# Mutating a nanobody against the flagellar assembly factor FliW

The nanobody in this tutorial covers a surface of Syntrophus aciditrophicus FliW built from helices, strands and loops, where aromatic and aliphatic side chains lie among charged ones. All structures and binding effects described here are computed predictions, and none has been measured.

Target sequence: MKISTTRFGMIEISESDIILMRRGILGFEESKKYALLYQDVKNPFLWFQSLDDGATAFVVIDPFLLQPYYQPELNDDTLEKLEIDNPEDVALMVIVSIRSNPVLLTANLRAPIVINAAKKKACQVVLEDSRFPIRYDILKNREFLLGGHCYEISATAP

Starting nanobody: EVQLLESGGGEVQPGGSLRLSCAASGFTVSDAYMSWYRQAPGKQREWVSTILLDGGTQYAESVKGRFTISRDNAKNTLYLQMSSLRAEDTAVYYCAAIRRIGRLPRYKTYWGQGTLVTVKP

Co-folded model of the target and the binder:
Amino acid sequence: MKISTTRFGMIEISESDIILMRRGILGFEESKKYALLYQDVKNPFLWFQSLDDGATAFVVIDPFLLQPYYQPELNDDTLEKLEIDNPEDVALMVIVSIRSNPVLLTANLRAPIVINAAKKKACQVVLEDSRFPIRYDILKNREFLLGGHCYEISATAP
Amino acid sequence: EVQLLESGGGEVQPGGSLRLSCAASGFTVSDAYMSWYRQAPGKQREWVSTILLDGGTQYAESVKGRFTISRDNAKNTLYLQMSSLRAEDTAVYYCAAIRRIGRLPRYKTYWGQGTLVTVKP
Repeated sequence: MKISTTRFGMIEISESDIILMRRGILGFEESKKYALLYQDVKNPFLWFQSLDDGATAFVVIDPFLLQPYYQPELNDDTLEKLEIDNPEDVALMVIVSIRSNPVLLTANLRAPIVINAAKKKACQVVLEDSRFPIRYDILKNREFLLGGHCYEISATAP
Repeated sequence: EVQLLESGGGEVQPGGSLRLSCAASGFTVSDAYMSWYRQAPGKQREWVSTILLDGGTQYAESVKGRFTISRDNAKNTLYLQMSSLRAEDTAVYYCAAIRRIGRLPRYKTYWGQGTLVTVKP
């Protein structure tokens, strides 16, 4: 599949790499098909690119890189909707917001994107537990990955 | 199979030093984010230090200037050199490896069993 994107120009995505959103990202529910765009094997930030709208993409990261004890409870509706048969097939991503002046890098730990890695189905889930922050300050919280270390968040496609 | 085995804990006087080791097997330490955590009695496990994939190091504010994280890729071993030890450093120290798994950009955390560090009053 080939698609023109605002940030990466023309990209080509294999059918096996397409992730189908069963419940879309809030405010972007019309975007159903996505692909993860990798920049550098050592860069933990990725682009979650809509294949339905080339102008729509999100910066994402695995929340275990931010909080190694991150264990949100997934309700039965989510498990059924994603057809999750094996807990080993569950992958999590959180959307990262980037602001400048001053630099602020935050992750929404309350609304993970839950992925069935085996079936390539995903949905965004808003967690009921208010102890999960909506705006987790990545740079201020120095748990193992990202305190003072800067990764380039590149628009260049591989 | 991923395994992490900590060693080097023990009793030490205030102001003393210890070197913790974490021997890794089933993966290469330079391919993971390697970290030290600690847990004092009655407290949450807290982050101490991380060595990043590119070799950069980060420390919790409470240990900066006193602790040094390093790795030896030839021995596949992570180290924590602790100096100027204080009573509040008393804890079980855990090695953690955060590794990419599968085809998706997914990370999993593997934990060691821990090694006890006691700073005597």

Residues are numbered sequentially along each chain, not by an antibody scheme. Each step mutates the parent sequence, meaning the best design so far, and is compared with it. The starting nanobody has no reliably predicted binding mode.

Step 1. Tyr107Arg, in CDR3, is probably inferior by the score. It exchanges an aromatic ring for a flexible cation, but neither version can be placed on FliW with confidence, so contacts offer no explanation. The parent sequence stays.

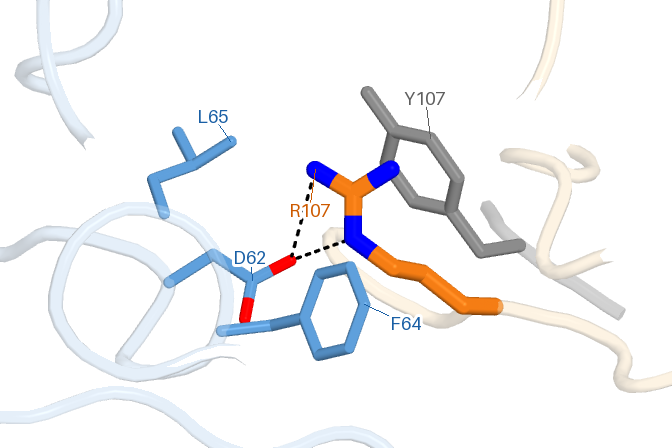
Tyr107Arg near target Asp62, Phe64 and Leu65, with the old binder laid onto the new pose, the old side chain gray, the new one orange and target residues blue. Each close-up shows one of several predicted models, with close polar atoms joined by dashes; the text counts only contacts that most of the models share.

Step 2. Gln58Asn + Arg106Tyr + Thr109Leu is also probably inferior by the score and is dropped. The mutations shorten an amide in CDR2 and remove a charge and add hydrophobic bulk in CDR3. The binding mode remains uncertain, leaving the cause unknown.

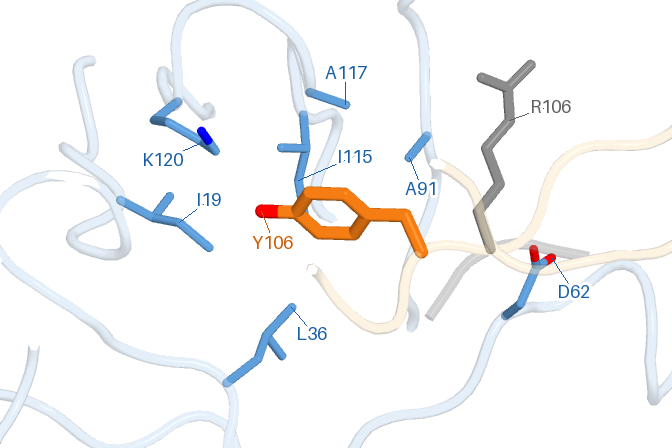
Arg106Tyr with target residues including Leu36, Asp62, Ala91 and Ala117.

Step 3. Leu52Thr + Gly56Asn + Gln58Phe, all in CDR2, is predicted to strengthen binding greatly and becomes the parent sequence. A well-defined complex appears: binder Thr52 and Phe58 rest against target Phe144, while binder Asn56 hydrogen-bonds to the backbone of target Glu143. A smaller side chain at 52 and a new amide at 56 may help the loop settle on this helix, although no mutation is tested alone.

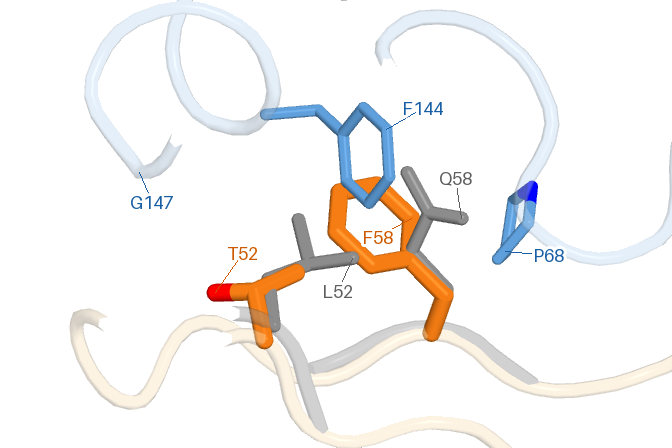
Gln58Phe and Leu52Thr near target Pro68, Phe144 and Gly147, with the old binder laid onto the new pose.

Step 4. Arg100Lys, in CDR3, is superior by the score and is carried forward. The arginine hydrogen-bonds to the backbone of target Cys150, whereas the lysine has no lasting partner. Binder Asp54 also loses its contact with target Gly147. These losses do not explain the gain, a reminder that a visible contact need not be a useful one.

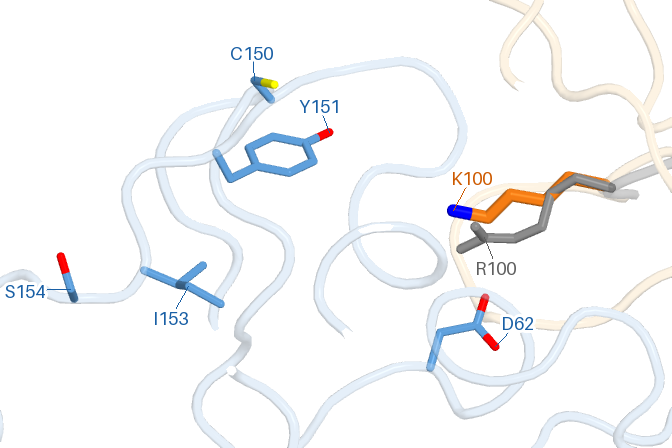
Arg100Lys with target residues including Asp62, Cys150 and Tyr151.

Step 5. Pro105Leu, in CDR3, is predicted to weaken binding sharply, so proline stays. The proline fits against target Asp62, Ala91 and Met93, and its backbone hydrogen-bonds to that of target Leu92. With leucine, the complex is no longer well defined. The compact, rigid ring plausibly holds the loop in a shape that pairs with this target strand.

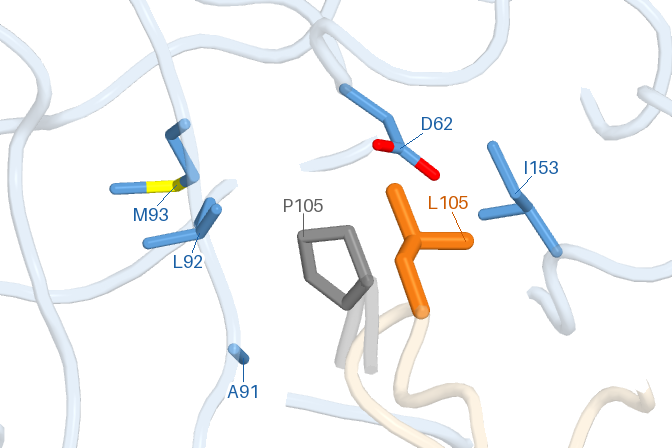
Pro105Leu with target residues including Asp62, Ala91, Leu92 and Met93.

Step 6. Thr52Leu + Asn56Gly + Phe58Gln is far inferior by the score and is discarded. In the parent sequence, Phe58 lies against target Glu143 and Phe144, while binder Thr52 and Asn56 only graze the target from Leu146 to Gly148. Restoring the original CDR2 leaves no dependable binding mode, which supports step 3 without showing which position matters most.

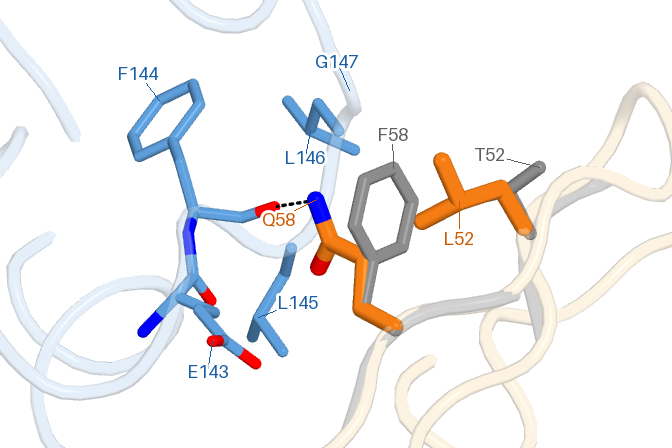
Phe58Gln and Thr52Leu near target Glu143 through Gly147, with the old binder laid onto the new pose.

Step 7. Val29Phe + Leu53Val + Phe58Gln is predicted to strengthen binding and gives the new parent sequence. Binder positions 29 (CDR1) and 53 (CDR2) make no persistent target contact before or after. Where Phe58 meets target Glu143 and Phe144, the glutamine reaches target Pro68, Asn141 and Phe144 and hydrogen-bonds to the backbone of target Leu66. Binder Thr50 also gains contact with target Phe144. Glutamine may suit this site by combining packing with a polar bond, though the other mutations could contribute indirectly. Its success here suggests that the loss in step 6 involves position 52 or 56.

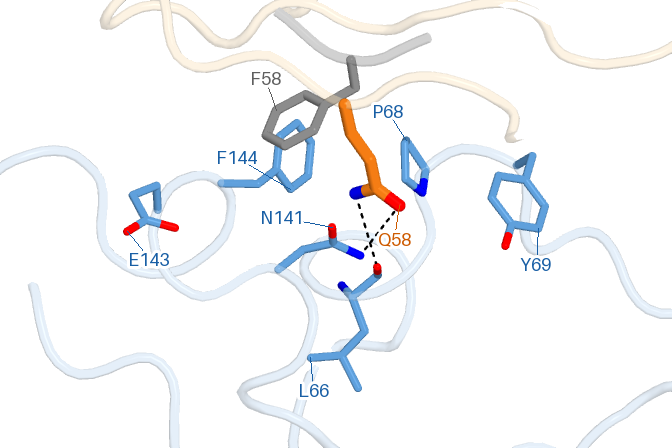
Phe58Gln with target residues including Leu66, Pro68, Asn141 and Phe144.

Step 8. Lys108Arg, in CDR3, leaves the score about level, and lysine is retained. Both side chains lie against target Glu88 and form a salt bridge with it, so the positive charge seems to matter more than the group carrying it.

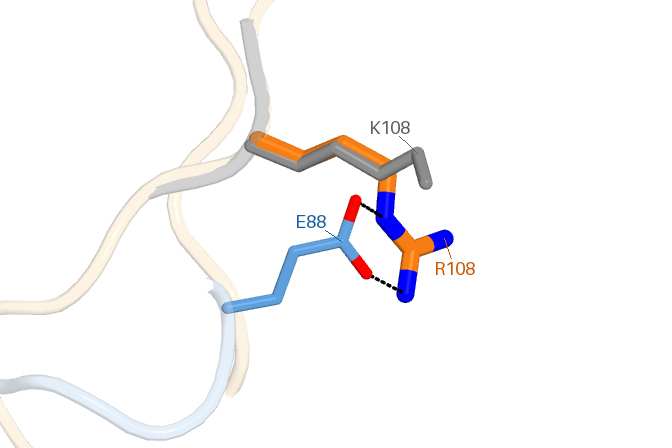
Lys108Arg beside target Glu88.

Step 9. Arg106Tyr, in CDR3, is far inferior by the score and is not kept. The arginine forms a salt bridge with target Asp89, hydrogen-bonds to the backbone of target Glu88 and leans on target Ala91 and Ala117. With tyrosine, the nanobody cannot be reliably placed. A neutral ring presumably cannot replace a long cation at this acidic patch.

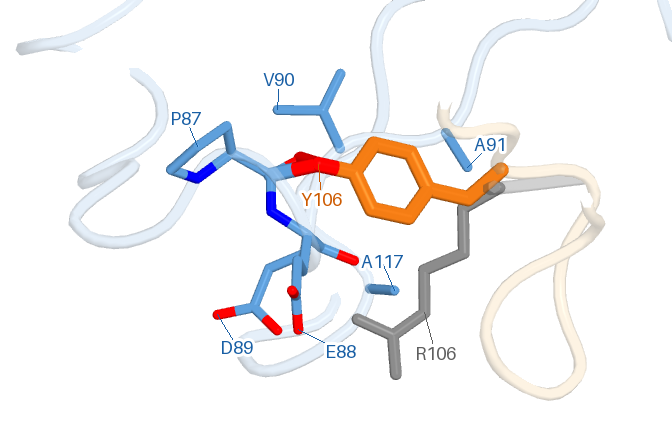
Arg106Tyr with target residues including Glu88, Asp89, Ala91 and Ala117.

Step 10. Gln58Tyr + Leu104Ile + Pro105Ile is predicted to weaken binding greatly, and the parent sequence stands. No clear binding mode survives. The mutations replace the CDR2 amide that bonds to target Leu66, the CDR3 leucine that touches target Ala117 and Lys120, and the proline paired with target Leu92. Step 5 makes the loss of proline a likely cause, but the effects are not separated.

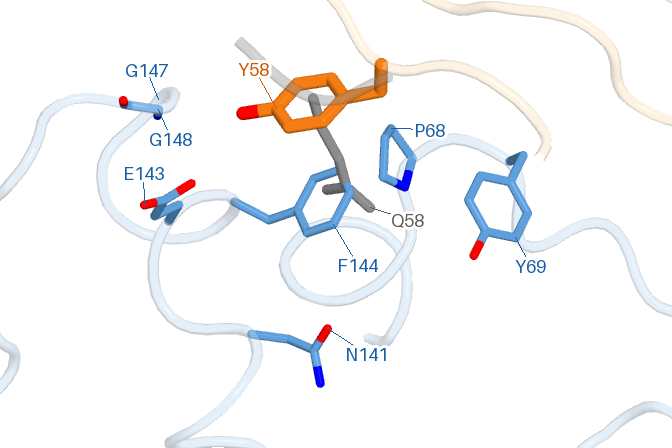
Gln58Tyr with target residues including Pro68, Tyr69, Asn141 and Phe144.

Step 11. Tyr107Phe is far inferior by the score, so tyrosine remains. In the parent sequence, its ring sits against target Asp62 and Phe64, and it hydrogen-bonds to that aspartate. Removing just the hydroxyl makes the whole placement uncertain, which suggests that the target carboxylate needs a polar partner when the binder covers it.

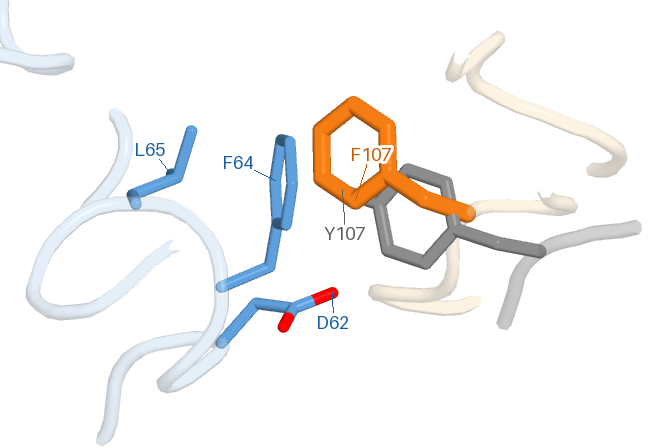
Tyr107Phe near target Asp62, Phe64 and Leu65.

Step 12. Lys100Arg + Arg103Pro + Tyr107Arg, all in CDR3, is predicted to weaken binding severely and is set aside. Binder Arg100 gains a hydrogen bond to target Tyr38, and position 103 trades packing on that ring for a bond through its own backbone. Binder Arg107 forms a salt bridge with target Asp62, and binder Tyr33 reaches target Leu65. However, the backbone bond between binder Pro105 and target Leu92 disappears. The added proline may distort the loop at a cost the new contacts cannot repay.

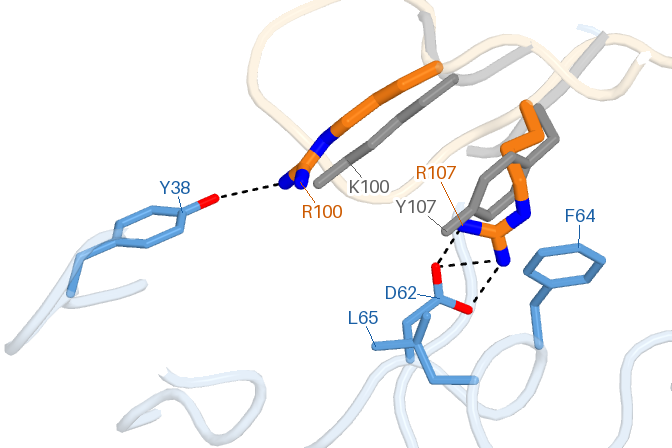
Tyr107Arg and Lys100Arg near target Tyr38, Asp62, Phe64 and Leu65.

Step 13. With Gln58Phe + Arg103Glu + Leu104Ile, predicted binding is about unchanged, and the parent sequence is kept. The nanobody shifts: its Phe58 lacks the bond to target Leu66 and rests on target Phe144 and Leu145, while its Thr50 and Thr52 leave that phenylalanine. Binder Ile104 adds contact with target Leu36. Binder Glu103 makes a backbone hydrogen bond to target Tyr38 but approaches the like charge of target Asp17. Gains and losses appear to cancel.

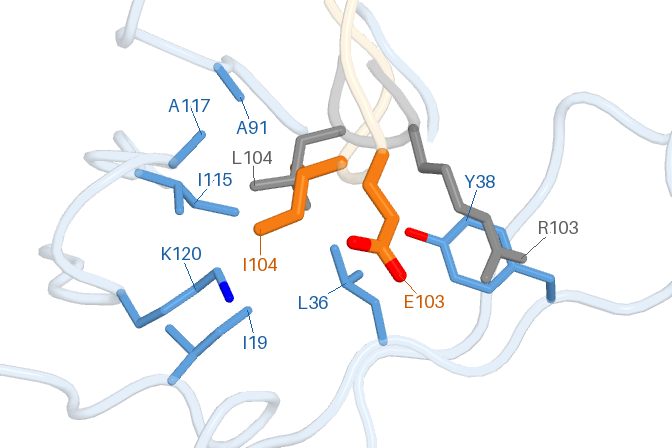
Leu104Ile and Arg103Glu with target residues including Leu36, Tyr38, Ala117 and Lys120.

Step 14. Asp54Asn + Gln58Tyr + Tyr107Arg is far inferior by the score and is rejected. Binder position 54, previously free, brushes target Glu143 and Gly147, and binder Arg107 pairs with target Asp62. Binder Tyr58 bonds to the target backbone at Glu143 instead of Leu66. The nanobody moves, gaining contacts through its Tyr33 and Tyr37 but pulling its Trp47 off target Pro68 and its Thr50 and Thr52 off target Phe144. The bulky tyrosine at 58 may drive this rearrangement, although it is not tested alone.

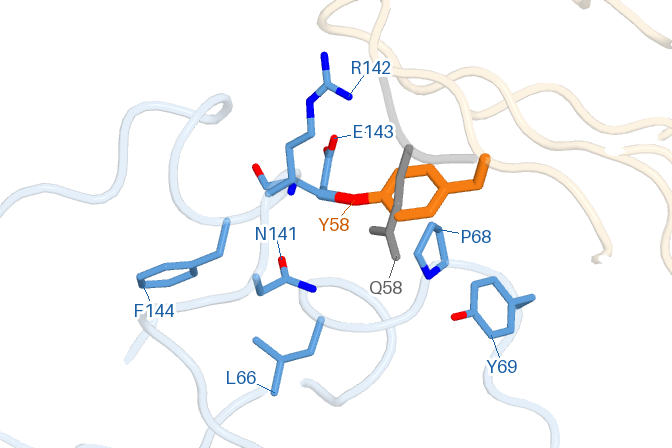
Gln58Tyr with target residues including Leu66, Pro68, Glu143 and Phe144.

Step 15. Tyr107Arg alone is roughly equal to the parent sequence by the score and is not adopted. A salt bridge replaces the hydrogen bond to target Asp62, and contact with target Phe64 persists. Binder Tyr33 gains contact with target Leu65, and binder Asn56 with target Phe144 and the Glu143 backbone. Arginine apparently supplies the polar partner that phenylalanine cannot, so the losses in steps 12 and 14 likely depend on the accompanying mutations. Its probable disadvantage in step 1 cautions that this tolerance may vary with the surrounding sequence.

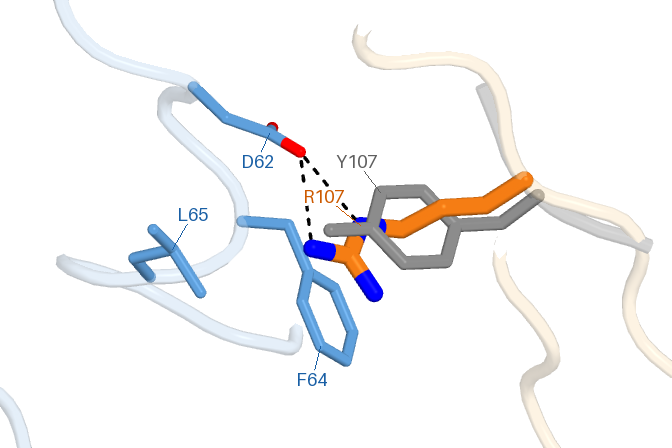
Tyr107Arg near target Asp62, Phe64 and Leu65.

The best design overall comes from step 7 and carries Val29Phe + Leu52Thr + Leu53Val + Gly56Asn + Arg100Lys. It is far superior to the start by the score, and its interface is predicted with confidence.

Final nanobody: EVQLLESGGGEVQPGGSLRLSCAASGFTFSDAYMSWYRQAPGKQREWVSTITVDGNTQYAESVKGRFTISRDNAKNTLYLQMSSLRAEDTAVYYCAAIRKIGRLPRYKTYWGQGTLVTVKP

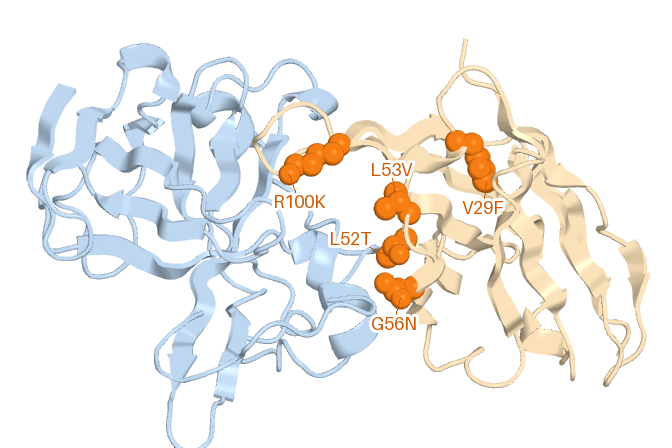
The final complex, with FliW pale blue, the nanobody pale orange and side chains that differ from the start as orange spheres.

Against FliW, the predictions favor a CDR3 with proline at 105 to pair with the target strand at Leu92, and arginine at 106 for target Glu88 and Asp89. Binder position 107 needs to cover target Phe64 while offering a polar group to target Asp62, as tyrosine or arginine can. Either lysine or arginine suits 108, and an aliphatic residue at 104 covers target Ala117 and Lys120.

In CDR2, the predictions favor threonine at 52 together with asparagine at 56, beside target Glu143 and Phe144. Glutamine at 58 reaches the target backbone at Leu66, while binder Trp47 and Thr50 cover target Pro68. The changes to avoid are replacing binder Pro105, putting a neutral ring at 106 and leaving 107 without a polar group. Proline at 103 and tyrosine at 58 also look unfavorable, though that evidence comes only from combined mutations.